Interviewer: The target is a beta/gamma crystallin from Sphingomonadales: MALTIAALAGIATVTGPAVAKERLTGEQQLEKMLEGRVAGKPQSCISRFQQDNMKMIDGTALVYGRGKTLWVNVPTNPDSLDDSDILVTRQFGGQLCRMDMVNTVDRMNGFYTGNVFLSEFVPYTRTN

The starting design is a 64-residue minibinder: QPERVYLYNGGQVITFTLSPELAALAGRKSMQAFLRFIARYLRENAEGVSSDDFMRKLERFLRQ

Backbone model:
Amino acid sequence: MALTIAALAGIATVTGPAVAKERLTGEQQLEKMLEGRVAGKPQSCISRFQQDNMKMIDGTALVYGRGKTLWVNVPTNPDSLDDSDILVTRQFGGQLCRMDMVNTVDRMNGFYTGNVFLSEFVPYTRTN
Amino acid sequence: QPERVYLYNGGQVITFTLSPELAALAGRKSMQAFLRFIARYLRENAEGVSSDDFMRKLERFLRQ
């Protein structure tokens, strides 16, 4: 009767909302990071100085830079972005370009786990 | 030409440059062995990475 239905509804309510509210999707995290910025023309490469900071959004994108402009790269295989991995990029000439390969390594055992392949970089610049 | 290496580990970006001599030694190691050294070093130095300490241990590893 009413007791059984109310108890089950109460349990489901407590479990679902609290967990869901604390997690942003990768797309939501990216949107929040890019708030107040305007996308510029995509570019094939970023320079050494543009690479001095990088943030991974798990399963979604790599974001380079920390100033007025951020450079967003959504790899061709974004699902391979795993925050539990170490990413290793080896570069000659000091530029990072589309189609460059990033090695991924399991942090705990050090085994190669795969690659992330870069696409074009889209600059997002603060409007001000 | 010097080779630059970028590491991303849990929100940290660590960069270093391999001299041509060290890059040649790194080429004699398998990619897997090099990556395992990197992962082990970062786990053992989670509190912070000293550039001098990292390069000393990397050079020792590459000369084995």

How does it sit on the target?

Designer: Its first strand pairs with a target strand, with backbone hydrogen bonds from binder Arg4, Tyr6 and Tyr8 to target Gln91, Thr89 and Leu87. Its second helix lies across target Ile86, Val88 and Val105 and a neighbouring loop. All structures here are predicted, and each outcome comes from comparing computed interfaces, with nothing measured.

Interviewer: What does R4T do? Binder Arg4 rests against target Arg48, another positive charge.

Designer: Predicted binding is unchanged, so the starting design remains the parent, the design each mutant is made from. Threonine keeps the backbone bond to target Gln91 but leaves Arg48. Lost packing may offset the relief from repulsion.

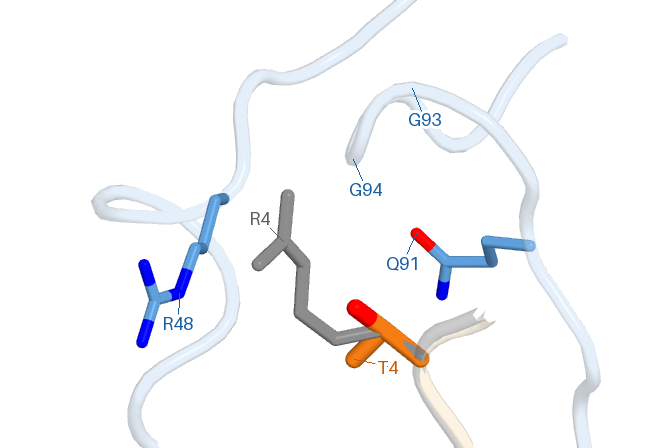
R4T near target Arg48 and Gln91, with the old side chain gray, the new one orange and target residues blue. In every panel, a dashed line is a polar contact in that particular model; a bond that most other predictions lack is treated as absent in the text.

Interviewer: On the same strand, Leu7 lies against target Val88. What about L7D?

Designer: Predicted binding is greatly reduced, and the mutant has no reliable placement on the target. Aspartate probably pays heavily for giving up water beside a nonpolar valine.

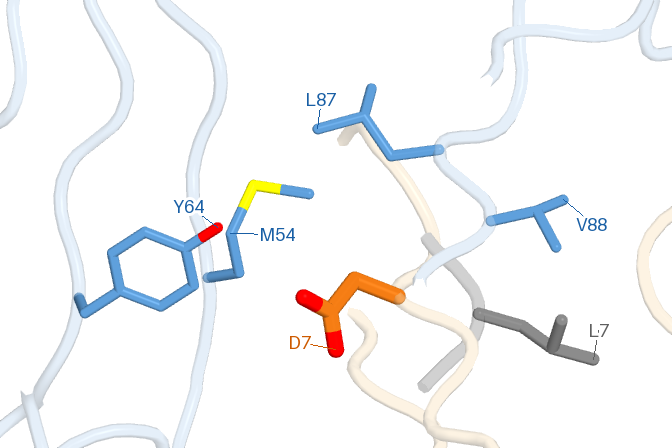
L7D with target Leu87 and Val88.

Interviewer: A39E changes a second-helix alanine that just grazes target Ile86, Val105, Asp106, Arg107 and Gly110. How does it fare?

Designer: It sharply reduces predicted binding, leaving the pose uncertain. Those light contacts may mark a tight space, where a methyl group fits and a long, charged glutamate cannot.

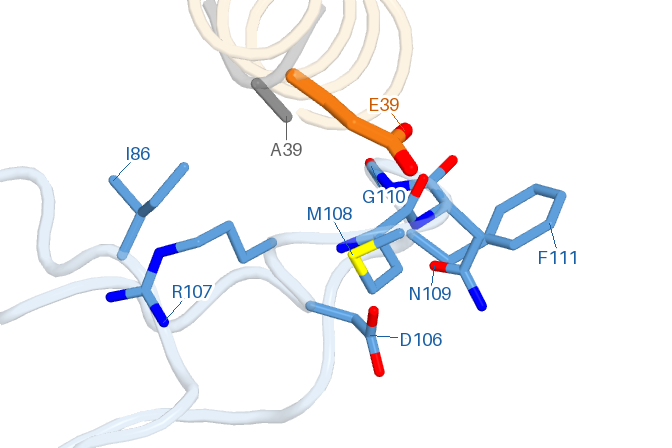
A39E laid onto the parent's pose, by target Ile86, Asp106, Arg107 and Gly110.

Interviewer: Take E3N with R36L. Binder Glu3 touches target Phe92 and forms a salt bridge with Arg90, while binder Arg36 leans on target Gly110 and Phe111.

Designer: Predicted binding is reduced, with no dependable pose to inspect. Losing the salt bridge or arginine's long reach could matter, but this mutant cannot separate the two.

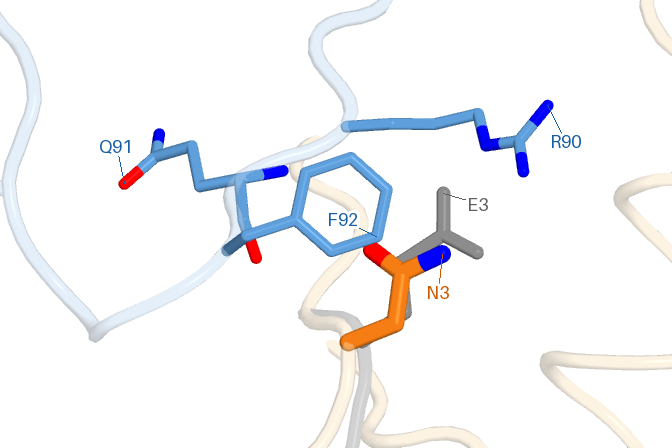
E3N beside target Arg90, Gln91 and Phe92.

Interviewer: And Y6F? That first-strand tyrosine contacts target Gln51 and Gln91.

Designer: Predicted binding is improved, and this becomes the parent. Phenylalanine keeps the backbone bond to target Thr89 and the Gln51 contact, while trading Gln91 for Met54. Without its hydroxyl, the ring may settle more readily against nonpolar methionine. The charge of binder Arg4 also sits farther from target Arg48 in this model.

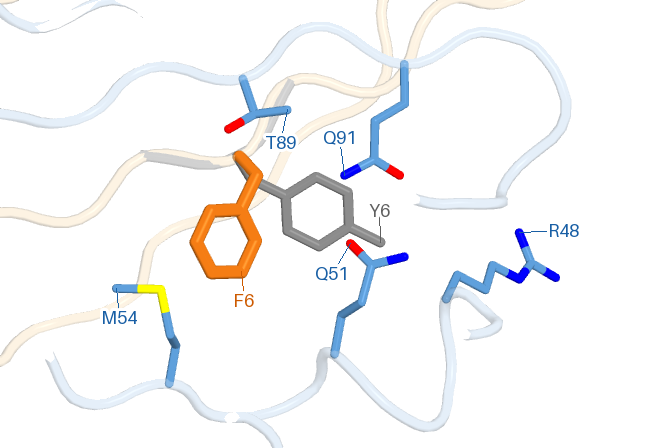
Y6F among target Gln51, Met54, Thr89 and Gln91.

Interviewer: Further along the strand, Tyr8 meets target Met54, Met56 and Leu87. What happens with Y8M?

Designer: Predicted binding is strongly reduced, and no convincing complex emerges. Flexible methionine may be a poor substitute for a broad, rigid ring on this patch, even though it is hydrophobic.

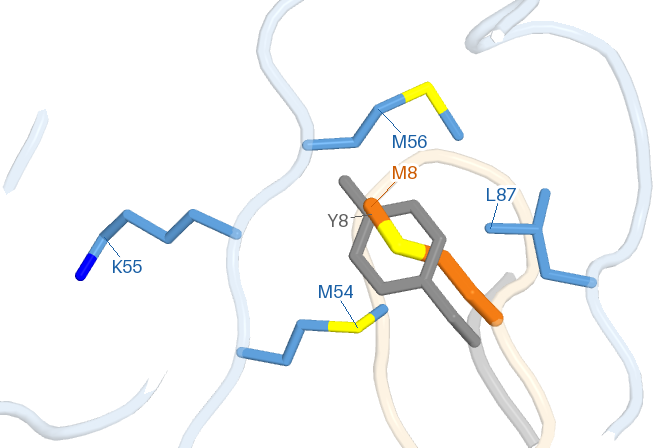
Y8M with target Met54, Lys55, Met56 and Leu87.

Interviewer: What about L35Y, where the second helix touches target Val88, Val105 and Tyr112?

Designer: That improves predicted binding and is carried forward. Tyrosine retains those neighbours and reaches target Asn103, forming a hydrogen bond. A ring with a polar tip seems to suit a hydrophobic patch with a polar rim.

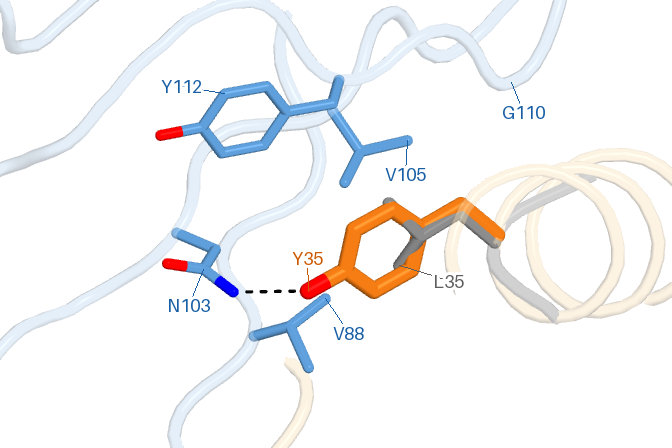
L35Y, with the old binder laid onto the new pose, by target Val88, Asn103, Val105 and Tyr112.

Interviewer: Gly27, in the binder's first helix, has no consistent contact with the target. Does G27K matter?

Designer: Predicted binding is unchanged, so glycine stays. Lysine finds no lasting partner either, presumably because it is too far from the interface.

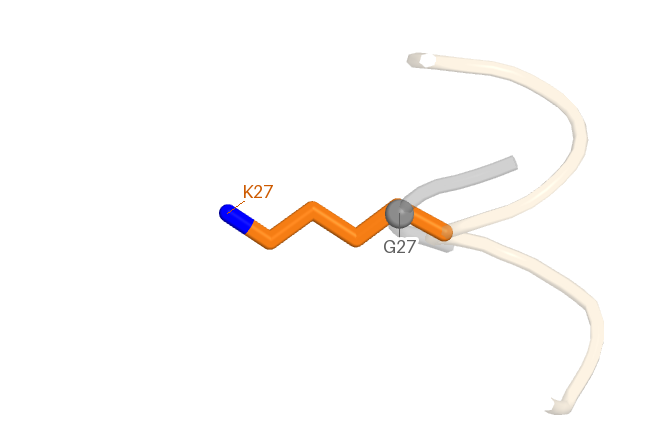
G27K, with no target residue close enough to draw.

Interviewer: First-strand Val5 only brushes target Val88, Thr89 and Arg90 in this parent. What does V5N do?

Designer: It greatly reduces predicted binding. Asparagine still skims Thr89 and Arg90 but leaves Val88. Binder Tyr35 loses its packing against target Asn103, while binder Ile38 gains contact with target Ile86. These small shifts hardly explain the size of the loss; valine's greater preference for strands may contribute.

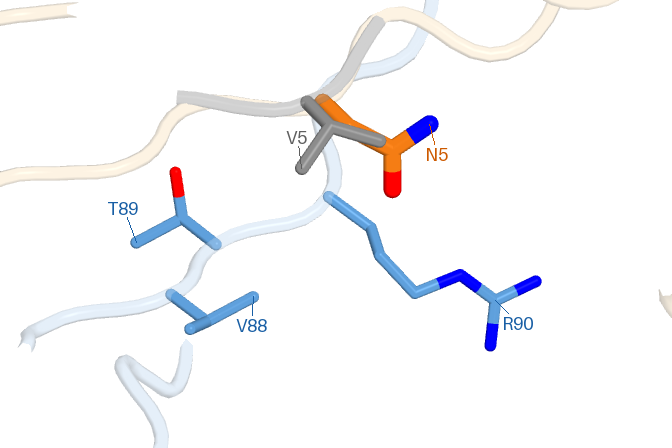
V5N alongside target Val88, Thr89 and Arg90.

Interviewer: Second-helix Leu42 sits against target Ile86. How about L42F?

Designer: Predicted binding is improved, so Phe42 joins Phe6 and Tyr35 in the parent. The ring also rests on Ile86, perhaps covering it more fully. Elsewhere, binder Ile38 and Tyr8 gain contact with target Ile86 and Lys55 respectively, while binder Tyr35 loses packing against target Asn103.

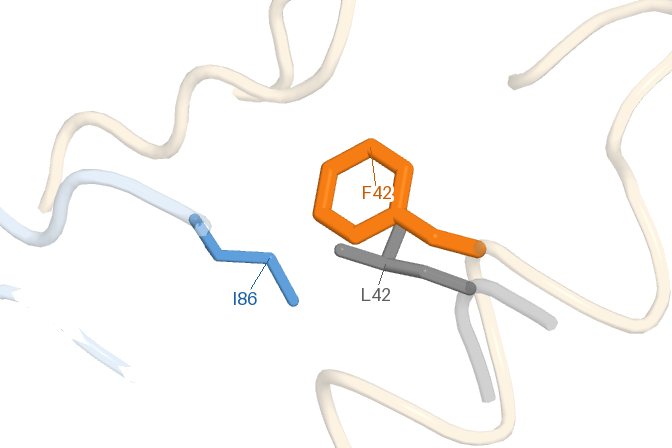
L42F beside target Ile86.

Interviewer: Suppose L7D comes with Y8P. Leu7 contacts target Val88, and Tyr8 spans target Met54, Lys55, Met56 and Leu87, hydrogen bonding to the backbones of the latter two.

Designer: Predicted binding is greatly reduced. Asp7 touches target Ile86 and forms a salt bridge with Arg107, and Pro8 meets target Met56 and Asp85. But the backbone bonds from binder residues 4, 6 and 8 are gone. A new salt bridge apparently cannot repay the lost strand pairing.

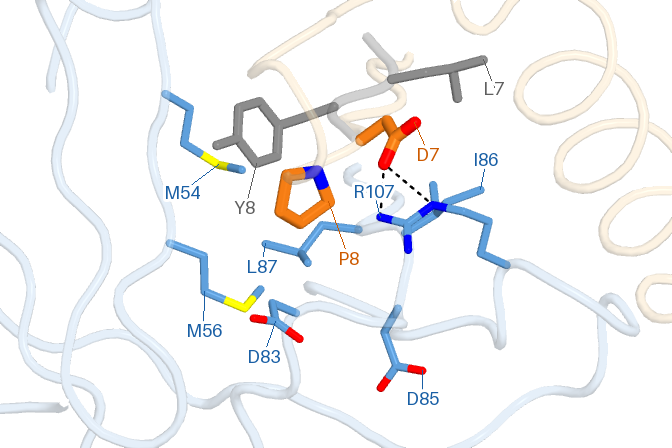
L7D and Y8P, with the old binder laid onto the new pose, near target Met56, Asp85, Ile86 and Arg107.

Interviewer: What of E3Y, replacing the glutamate that touches target Phe92 and pairs with Arg90?

Designer: It leaves predicted binding unchanged and is not kept. Tyrosine lies against both residues without the salt bridge, and binder Tyr8 loses contact with target Lys55. Aromatic packing may roughly compensate for the charge pair.

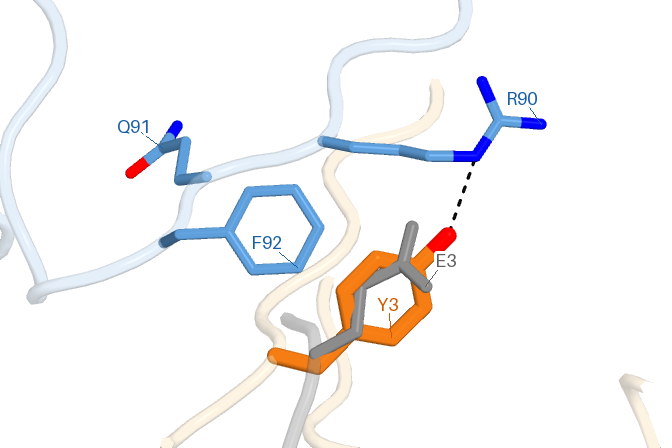
E3Y with target Arg90 and Phe92.

Interviewer: And E3W at that same site, together with S30G, at a binder loop serine with no regular target contact?

Designer: Again predicted binding is unchanged, and the parent stands. Tryptophan contacts target Arg90 and Phe92, Gly30 finds no partner, and binder Tyr8 loses its contact with target Lys55 and its hydrogen bond to Met56. The salt bridge looks dispensable when a ring takes its place.

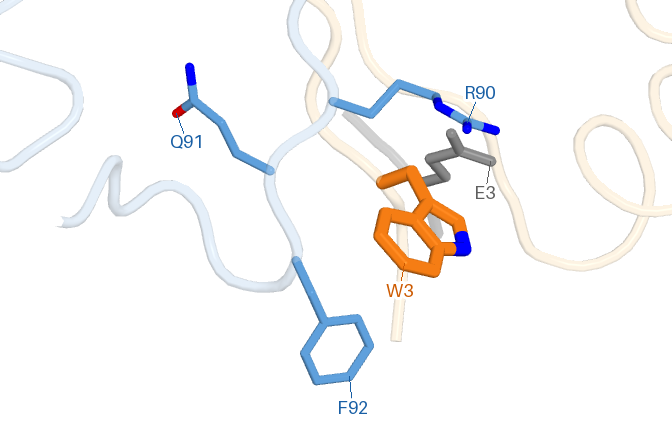
E3W next to target Arg90 and Phe92.

Interviewer: Binder Arg4 lies close to target Arg48 in the current parent. How does R4T fare here?

Designer: Predicted binding is unchanged, and arginine stays. Threonine again drops the Arg48 contact and keeps the bond to target Gln91, suggesting that this position contributes mainly through its backbone.

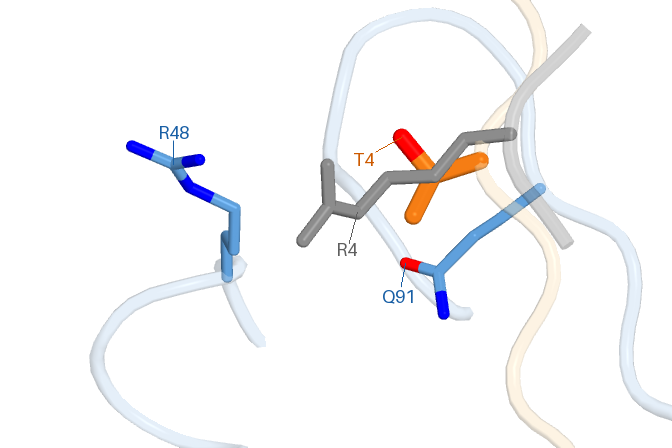
R4T by target Arg48 and Gln91.

Interviewer: Ile38, on the second helix, touches target Ile86. What happens with I38R?

Designer: Predicted binding is sharply reduced, and the binder cannot be placed with confidence. The likely problem is a long, charged side chain intruding into close hydrophobic packing.

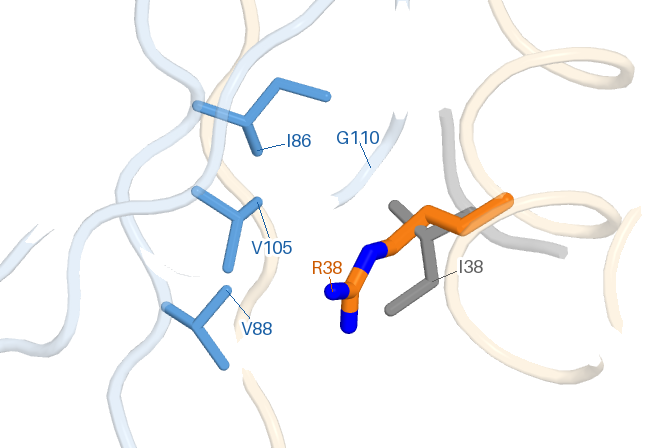
I38R near target Ile86, Val88 and Val105.

Interviewer: What about Y8P alone? Tyr8 covers target Met54 through Met56 and pairs with the backbone of Leu87.

Designer: It greatly reduces predicted binding even without L7D. There is no trustworthy pose, but proline lacks both the aromatic ring and a backbone amide hydrogen, so it probably disrupts packing and strand pairing together.

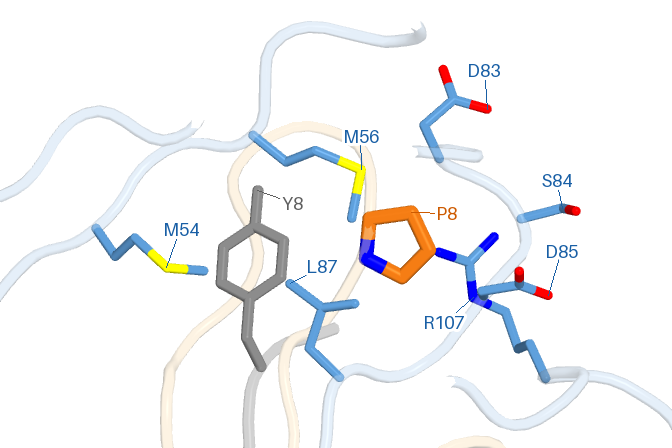
Y8P laid onto the parent's pose, by target Met54, Met56 and Leu87.

Interviewer: Consider V13I with S30G. In this parent, neither second-strand Val13 nor loop Ser30 keeps a steady hold on the target.

Designer: Predicted binding is improved, and both changes are kept. Ile13 reaches target Asn53, while Gly30 still has no partner. The extra reach is a plausible cause, but glycine could also ease the loop's shape, and neither change appears alone.

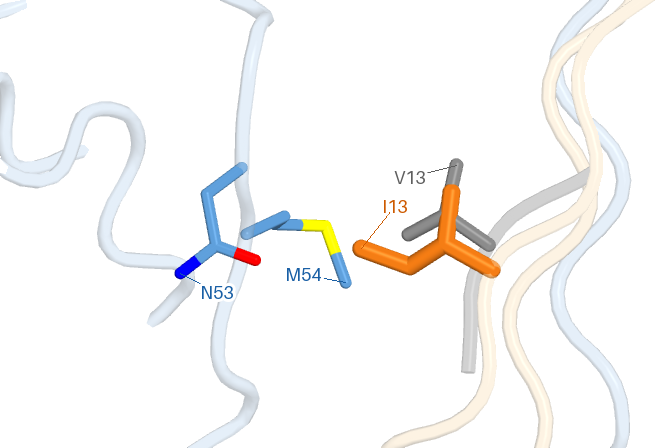
V13I beside target Asn53 and Met54.

Interviewer: How about F6N with Y8A? Both rings touch target Met54, and Tyr8 also meets target Lys55, Met56 and Leu87.

Designer: Predicted binding is reduced. The backbone bonds to target Thr89 and Leu87 survive, but both side chains lose their packing, so pairing alone seems to fall short. The contacts don't explain why this loss is milder than that of Y8M in an earlier parent.

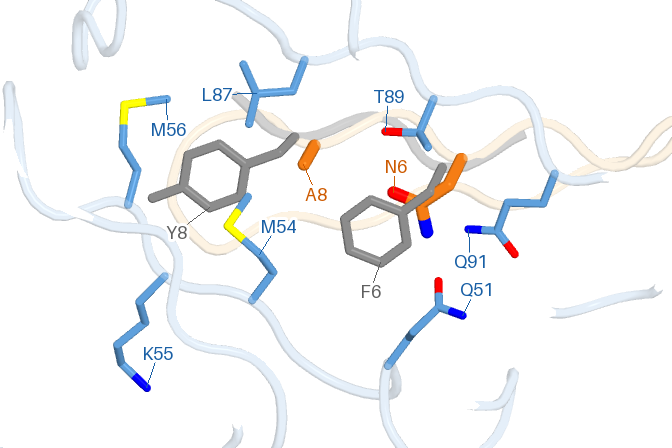
F6N and Y8A with target Met54, Met56, Leu87 and Thr89.

Interviewer: And Y35V? Tyr35 contacts target Val88, Val105 and Tyr112 and hydrogen bonds to Asn103.

Designer: That reduces predicted binding, so tyrosine stays. Valine holds only Val105, probably being too short to span the patch or reach its rim.

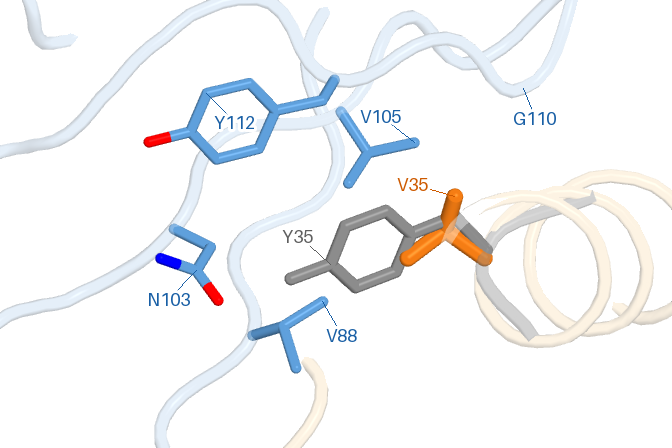
Y35V among target Val88, Asn103, Val105 and Tyr112.

Interviewer: Which design comes out best overall?

Designer: The one carrying Y6F, V13I, S30G, L35Y and L42F. Its predicted binding is greatly improved over the start, and its interface is modelled with confidence. Its sequence is: QPERVFLYNGGQIITFTLSPELAALAGRKGMQAFYRFIARYFRENAEGVSSDDFMRKLERFLRQ

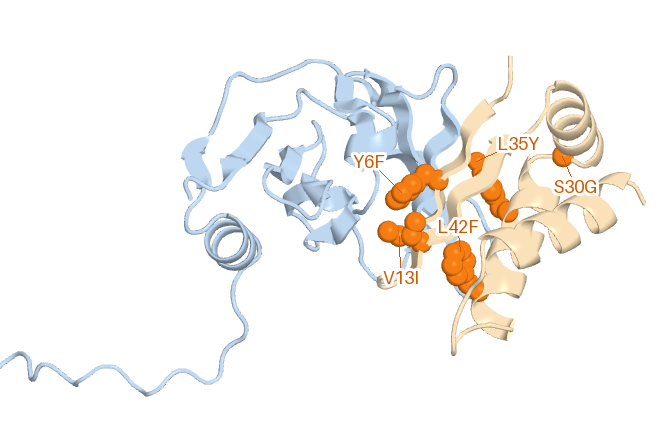
The whole final complex, with the target pale blue, the binder pale orange and side chains that differ from the start as orange spheres.

Interviewer: So what does this target want from a binder?

Designer: The predictions favor a strand whose positions 4, 6 and 8 pair with the target's backbone, with packing on both faces. On one face, binder Phe6 and Tyr8 lay rings on the patch around target Met54 and Met56. On the other, binder Val5 and Leu7 offer nonpolar side chains to target Arg90 and Val88.

On the helix, they favor Tyr35 to cover the target's valines and reach Asn103, hydrophobic Ile38 and Phe42 over target Ile86, and a small alanine at 39. Binder Ile13 and Gly30 are favored as a pair. There is latitude at binder position 3 for glutamate or a ring, at 4 for arginine or threonine, and at 27 for glycine or lysine. They disfavor charge at 7, 38 and 39, asparagine at 5, proline or methionine at 8, removing both strand rings, and shortening the side chain at 35.